The target is a bacterial addiction module antidote protein of the HigA family.

Target sequence: MTAKRPSKSRVRMSHPGAILRDNFLKTHGLSVYRVAKEIGVPLPRLNDIILAKRGISAEMGVLLARYFGTSEDFFVNLQGDFDRRNAERALKVRLAAIRPVVCRRN

Starting binder sequence: SEFIEKLRKAIEIAEKYIESGEPRKMSKEDYEFFEEVSELSKRRQNLYGISIKNVFSERGLKSFLAQLRIALEVMEEEEQ

Predicted starting complex, target first:
Amino acid sequence: MTAKRPSKSRVRMSHPGAILRDNFLKTHGLSVYRVAKEIGVPLPRLNDIILAKRGISAEMGVLLARYFGTSEDFFVNLQGDFDRRNAERALKVRLAAIRPVVCRRN
Amino acid sequence: SEFIEKLRKAIEIAEKYIESGEPRKMSKEDYEFFEEVSELSKRRQNLYGISIKNVFSERGLKSFLAQLRIALEVMEEEEQ
Repeated sequence: MTAKRPSKSRVRMSHPGAILRDNFLKTHGLSVYRVAKEIGVPLPRLNDIILAKRGISAEMGVLLARYFGTSEDFFVNLQGDFDRRNAERALKVRLAAIRPVVCRRN
Repeated sequence: SEFIEKLRKAIEIAEKYIESGEPRKMSKEDYEFFEEVSELSKRRQNLYGISIKNVFSERGLKSFLAQLRIALEVMEEEEQ
């Protein structure tokens, strides 16, 4: 059985902050406070990301990538994918109305 | 799918080394398998590339495990 309930279709669409909390902080046993202190950022800034109130900037993304040992663009790419998917969902009707220039004849 | 099964196997192996506390004793075979999974992940348009940095340390292996779990979740959604 491969069907999923509609409410679960957004698992991939989790905010990057939730992904950071659930997959990196939890696995490492790290608090938000400790991470913020060790990467040298204000605790409220990182906490806002964890609470899904703020996105991951390029600056924050490279700091987190260095700290956790991922590729330099790992966290920036999580944010970009989240933003793109949300934009596609919000623009679905508008996108359907756009006739791509590459599909025009004469 | 074959890649999903490789992700599951990689997760099991990583969890084993974390539990034993001996990632520095990782076999060449297990490391080469992690390297294969990392390279396959980088070739997929729907993934964020899995870094194999420092997998011989407990902290590095934990970050690798986190990346594997994210990739598995993505792949299971995309293929279902």

Every structure and outcome described here is a computed prediction, and none comes from a measurement.

Q: What does N46K+S63V+A66G do to the starting binder?

A: Predicted affinity falls steeply. In the binder's third helix, S63 hydrogen-bonds to target H28 and the backbone of target F68, while A66 rests against target N23 and F24. Binder loop residue N46 only grazes target R12. The mutant cannot be placed reliably on the target, plausibly because valine lacks serine's hydroxyl and glycine offers less packing and helix stability.

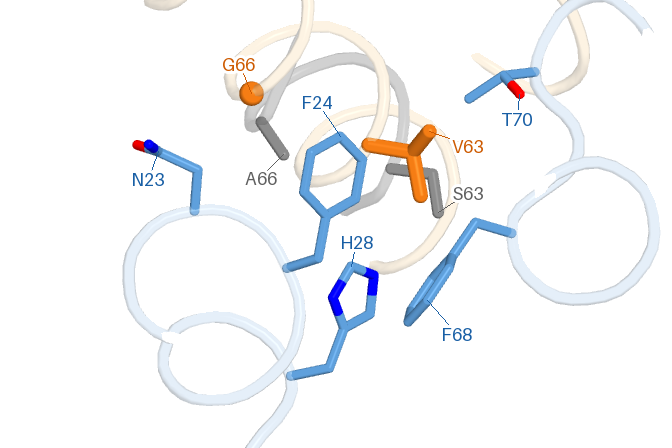
Binder edits S63V+A66G, with old side chains in gray, new in orange, and target N23, F24, H28 and F68 in blue. Each close-up shows one of several predicted models, with close polar atoms joined by dashes; the text counts only contacts that most of the models share.

Q: How does R59E+E77P+Q80K compare with the start?

A: Predicted affinity is about the same. Binder position 59 no longer holds a positive charge near target R34, but P77 gives up the contact with target R12, and K80 hardly reaches the target. As the pose shifts, binder E73 gains a hydrogen bond to target S14 and binder E78 loses its salt bridge to target R12. Gains and losses may cancel, and the edits are not kept.

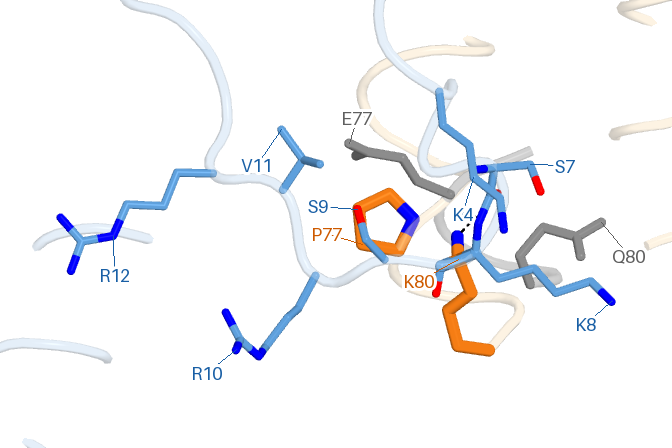
Binder edits E77P+Q80K with target S7, V11 and R12.

Q: What happens with Y48W+S63V+A66G?

A: This mutant is predicted to impair binding severely. Binder loop residue Y48 lies against target F74, N77, L78 and D81, hydrogen-bonding to the last. Tryptophan lacks its hydroxyl, but no dependable pose emerges to show the consequence. S63V+A66G is shared with the first mutant, which makes that pair a likely cause.

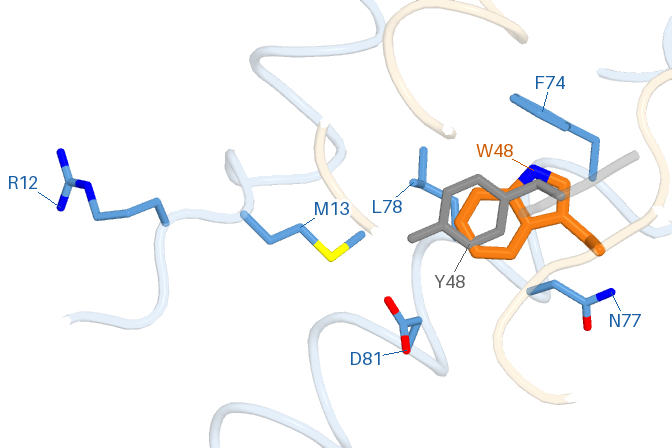
Binder edit Y48W with target F74, N77, L78 and D81.

Q: And with Y48W+G49N+E73K?

A: Predicted affinity decreases. In a shifted pose, binder W48 makes no lasting contact, N49 hydrogen-bonds through its backbone to target S71, and position 73 moves from target V11 to M13. The salt bridge from binder E78 to target R12 also goes. The bulky indole may fit poorly where tyrosine sat, though it is not tested alone.

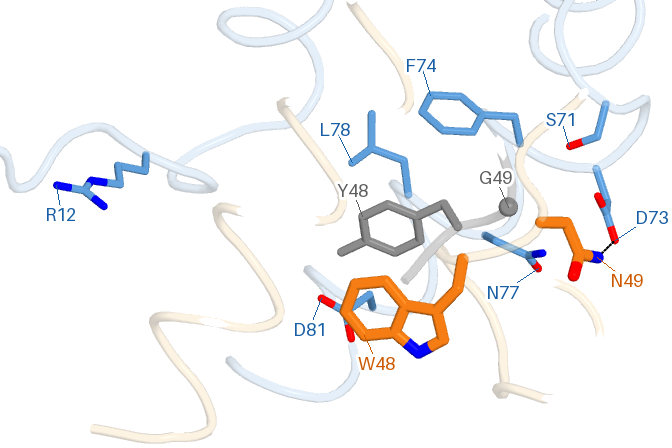
Binder edits Y48W+G49N with target S71, F74, N77 and D81.

Q: How does K53N+S63Y+A66W fare?

A: Predicted affinity falls far below that of the start. Binder K53 ordinarily touches target G69, while the small S63 and A66 sit close against the target around H28 and F24. The mutant has no trustworthy pose, and a reasonable guess is that aromatic rings leave the helix no room to approach.

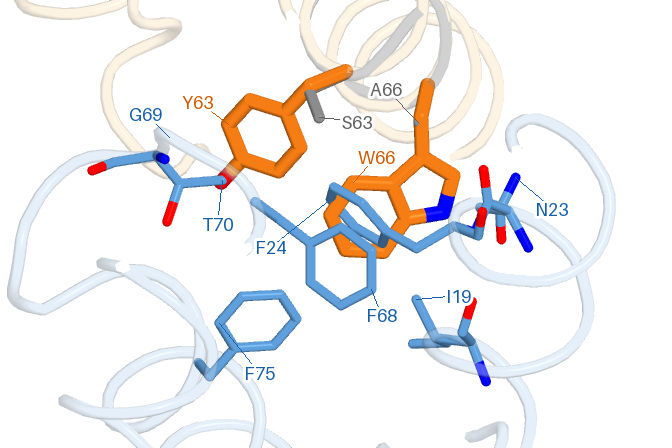
Binder edits S63Y+A66W, laid onto the earlier design's pose, with target N23, F24 and F68.

Q: What is the effect of Y48E+G49L+K62S?

A: Predicted affinity decreases sharply, and the binder's placement becomes uncertain. Y48E swaps a well-packed ring for a negative charge that target D81 could repel. K62S shortens a side chain that lay along target T27 and H28, and G49L may restrict the binder's loop. Any of these could contribute.

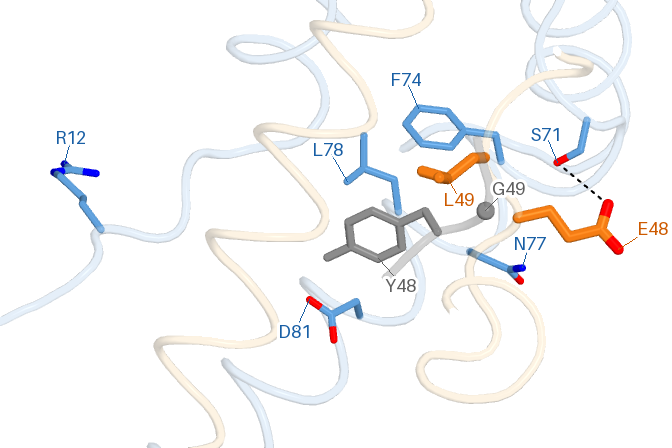
Binder edits Y48E+G49L with target S71, F74, L78 and D81.

Q: What about R59T+S63Y+A66W?

A: The combination is predicted to impair binding greatly, so the start remains the running best. Threonine removes the like-charge pairing of binder R59 with target R34, yet no reliable complex results. The recurrence of S63Y+A66W strengthens the suspicion that this stretch of helix cannot take bulk.

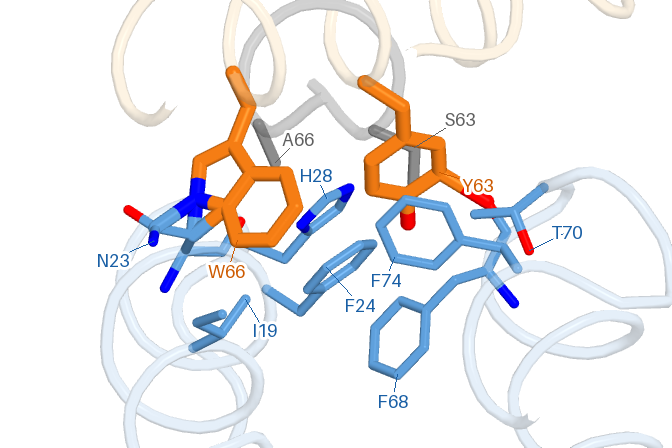
Binder edits S63Y+A66W with target N23, F24, H28 and F68.

Q: What does S51R+I70V+V74A do?

A: Predicted affinity rises, and this mutant becomes the running best. Binder R51 hydrogen-bonds to the target backbone at T70, where serine used G69. Binder V70 keeps target I19, N23 and F74 but leaves F24, and binder A74 leaves target R12. The pose shifts, costing binder E78 its salt bridge to target R12 while binder R59 gains hydrogen bonds to the side chain and backbone of target H28. Smaller side chains may let the helix settle better, though no edit can be credited alone.

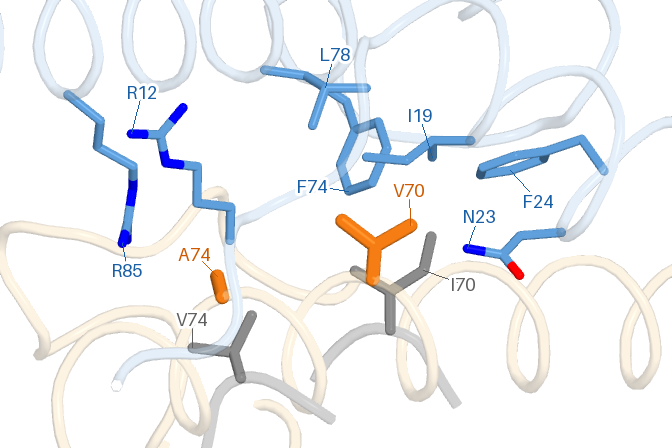
Binder edits I70V+V74A with target R12, I19, N23, F24 and F74.

Q: How does this new running best respond to A66I+V70A+E78L?

A: Its predicted affinity falls a long way, with no convincing pose left. Isoleucine may crowd target N23 and F24, while alanine at binder position 70 may be too short to reach target I19 and F74. Binder E78 only brushes target R85 beforehand, making it a less obvious suspect.

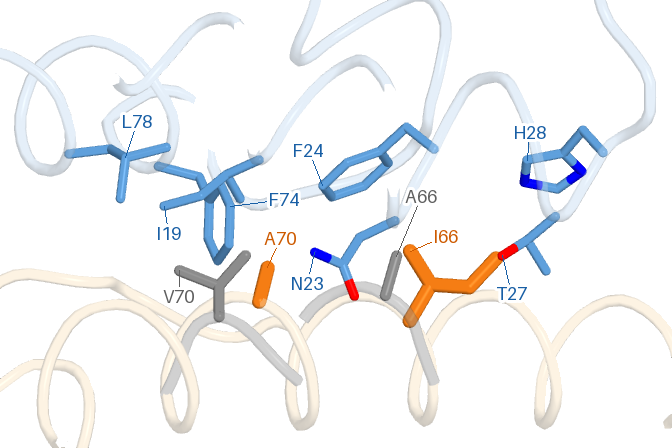
Binder edits A66I+V70A with target I19, N23, F24 and F74.

Q: What comes of G49K+E77A?

A: The pair is predicted to improve binding and is carried forward. Binder K49 forms a salt bridge with target D73, and nearby binder L47 comes to lie against target N77 and D81, with a backbone hydrogen bond to N77. Binder A77 touches only target M13, giving up glutamate's salt bridges to target R85 and R89 and its hydrogen bond to the M13 backbone. The gains in the loop seem to outweigh those losses.

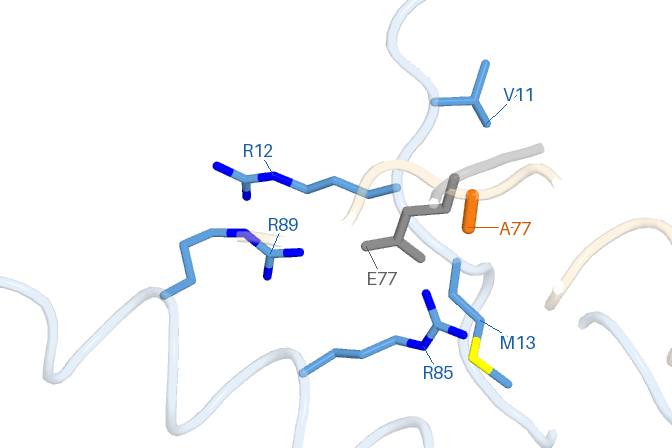
Binder edit E77A with target R12, M13, R85 and R89.

Q: What happens when S63W+Q67H+V70Y is added?

A: Predicted affinity decreases greatly, and the mutant cannot be positioned with confidence. The edits remove the hydroxyl of binder S63, replace Q67 where it meets target T70 and F74, and put a large ring where V70 meets target I19, N23 and F74. Overcrowding at the centre of the interface is a plausible cause.

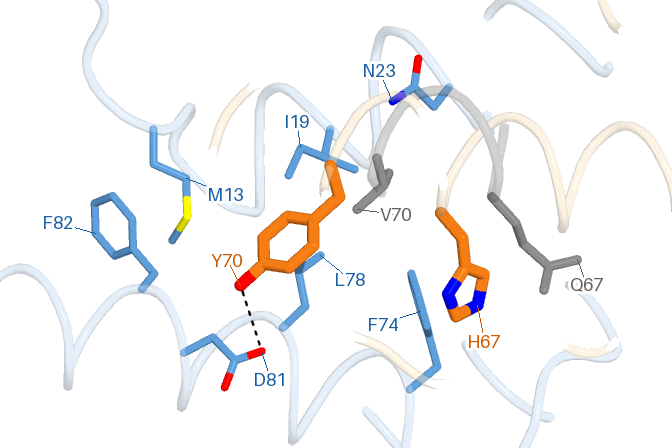
Binder edits Q67H+V70Y with target I19, N23, F74 and L78.

Q: How does L40M+Y48V+E73M fare?

A: Predicted affinity increases, making this the running best. Binder M73 trades glutamate's hydrogen bonds to target S14 for nonpolar contact with target M13, while staying against I19. Binder V48 retains only target F74, but binder L47 and V70 now reach target L78, which tyrosine had covered. Binder M40, in the second helix, makes no steady contact, and binder K49 loses its salt bridge. Better hydrophobic packing may more than repay the lost polar bonds.

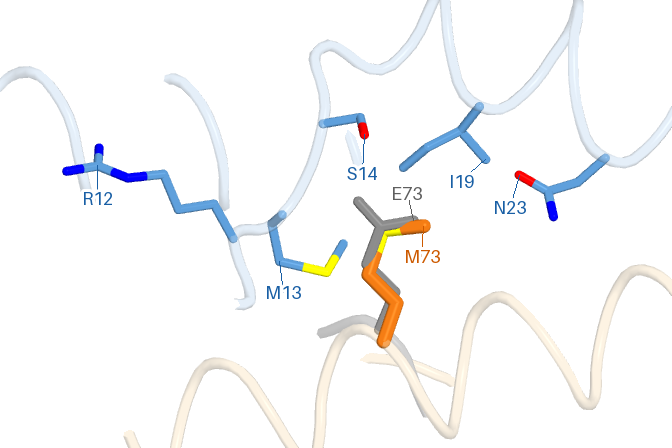
Binder edit E73M with target M13, S14 and I19.

Q: What does L47Y+V48M do in the binder's loop?

A: Predicted affinity falls. Binder L47 had covered target N77, L78 and D81, whereas Y47 finds no stable contact. Binder M48 spreads from target F74 onto N77 and L78, and binder V70 loses touch with target L78. Methionine's longer reach apparently does not replace what leucine provided.

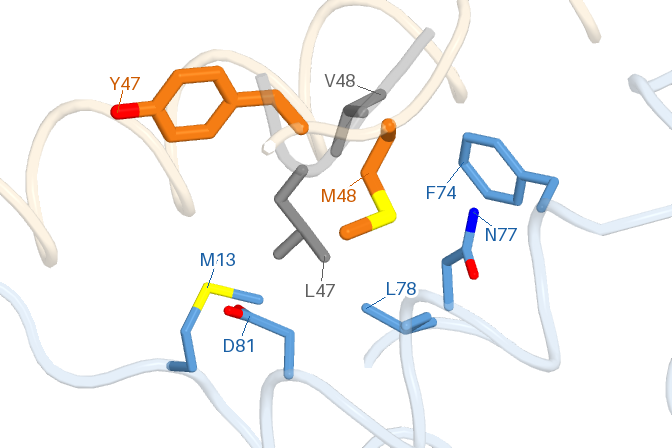
Binder edits L47Y+V48M with target F74, N77, L78 and D81.

Q: What is the effect of K62R+E76L?

A: Predicted affinity holds roughly steady, and the running best stays. Binder R62 keeps lysine's contacts with target T27 and H28 and adds a hydrogen bond to the T27 backbone. Binder L76 touches target V11 as glutamate did, and binder K49 regains its salt bridge to target D73. The added polar contacts may be too exposed to water to matter much.

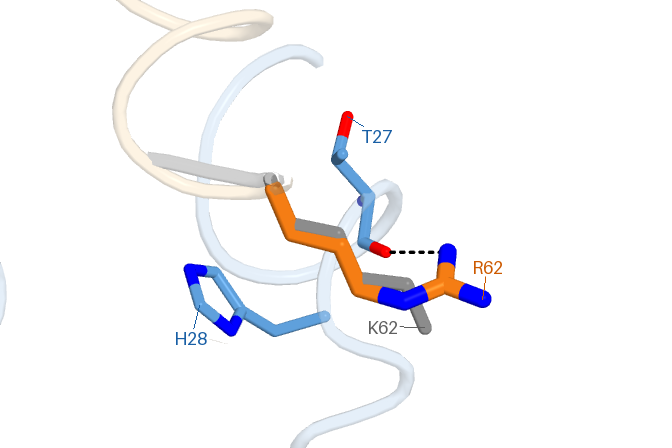
Binder edit K62R with target T27 and H28.

Q: And S41A+S57T?

A: There is little change in predicted affinity, and neither edit is kept. Binder positions 41, in the second helix, and 57, in a loop, make no sustained target contact before or after. Elsewhere, binder K49 engages target S71 and D73 while binder E76 leaves target V11, with no evident net effect.

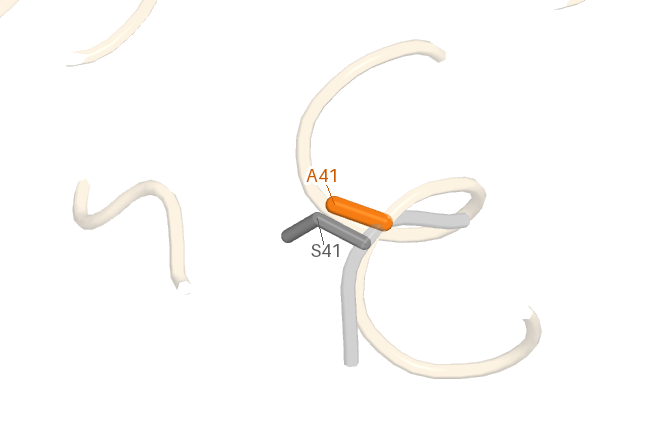
Binder edit S41A, with no target residue near enough to draw.

Q: How does S63L+A77W+E78Q compare with the running best?

A: It is predicted to impair binding severely. Binder L63 nestles against target F24 and F68 and has a backbone hydrogen bond to target H28, but serine's side-chain bonds are gone. Binder R59 also loses its hydrogen bonds to target H28, and binder K62 leaves target T27. Binder position 77 moves from target R12 to M13 and I19, while Q78 scarcely meets target R85. The disrupted polar network around target H28 is the likeliest explanation.

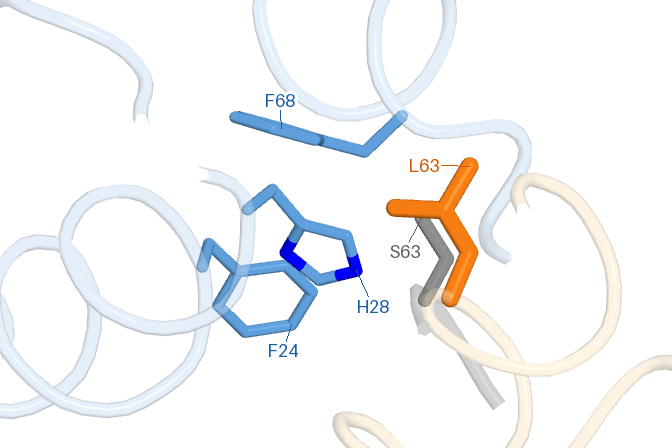
Binder edit S63L with target F24, H28 and F68.

Q: What comes of K9R+K28E+I52L?

A: Predicted affinity is essentially unchanged, so the running best stands. These positions lie in the binder's first helix, second helix and a loop, respectively. None makes steady contact with the target in either form, which probably explains why even a charge reversal is tolerated.

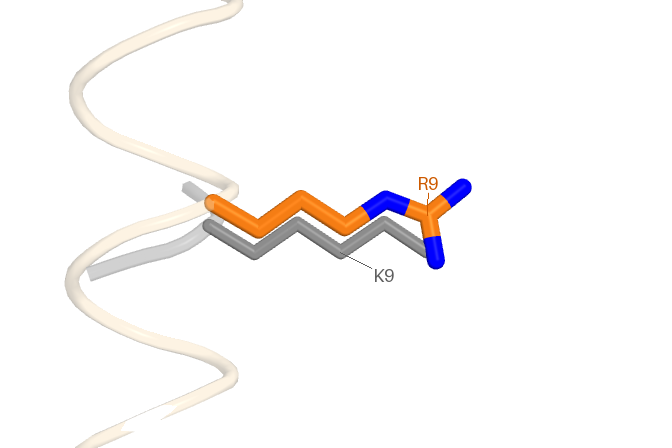
Binder edit K9R, with no target residue within drawing distance.

The best design overall carries L40M+Y48V+G49K+S51R+I70V+E73M+V74A+E77A. Its predicted affinity is far above that of the start, and its interface is modelled with confidence.

Final binder sequence: SEFIEKLRKAIEIAEKYIESGEPRKMSKEDYEFFEEVSEMSKRRQNLVKIRIKNVFSERGLKSFLAQLRVALMAMEAEEQ

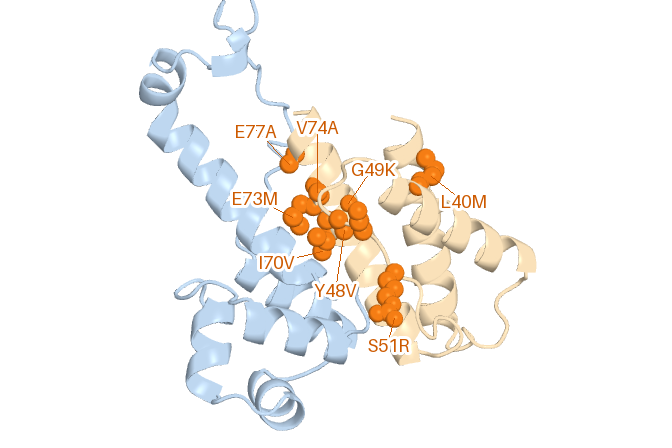
The whole final complex, with the target in pale blue, the binder in pale orange and side chains that differ from the start as orange spheres.

The predictions favor an interface carried by the binder's third helix and the loop before it, although edits always come in groups, so preferences at single positions are inferences. The helix does best with serine at 63, bonding to target H28 and the F68 backbone, and alanine at 66 against target N23 and F24. Long polar binder side chains surround them: R59, K62 and R69 around target T27 and H28, and Q67 against target T70 and F74.

Further along, the predictions favor modest nonpolar side chains: binder valine at 70 against target I19, F74 and L78, methionine at 73 against target M13 and I19, and alanine at binder 74 and 77. In the loop, they favor binder L47 and V48 over target F74, N77 and L78, with binder R51 bonding to the backbone of target T70.

The edits to avoid, by these predictions, are those that replace binder S63, enlarge or remove the side chain of A66, put alanine or tyrosine at 70, or bring tyrosine to 47 or tryptophan or glutamate to 48. Close fit at the centre appears to count for more than added salt bridges at the edge.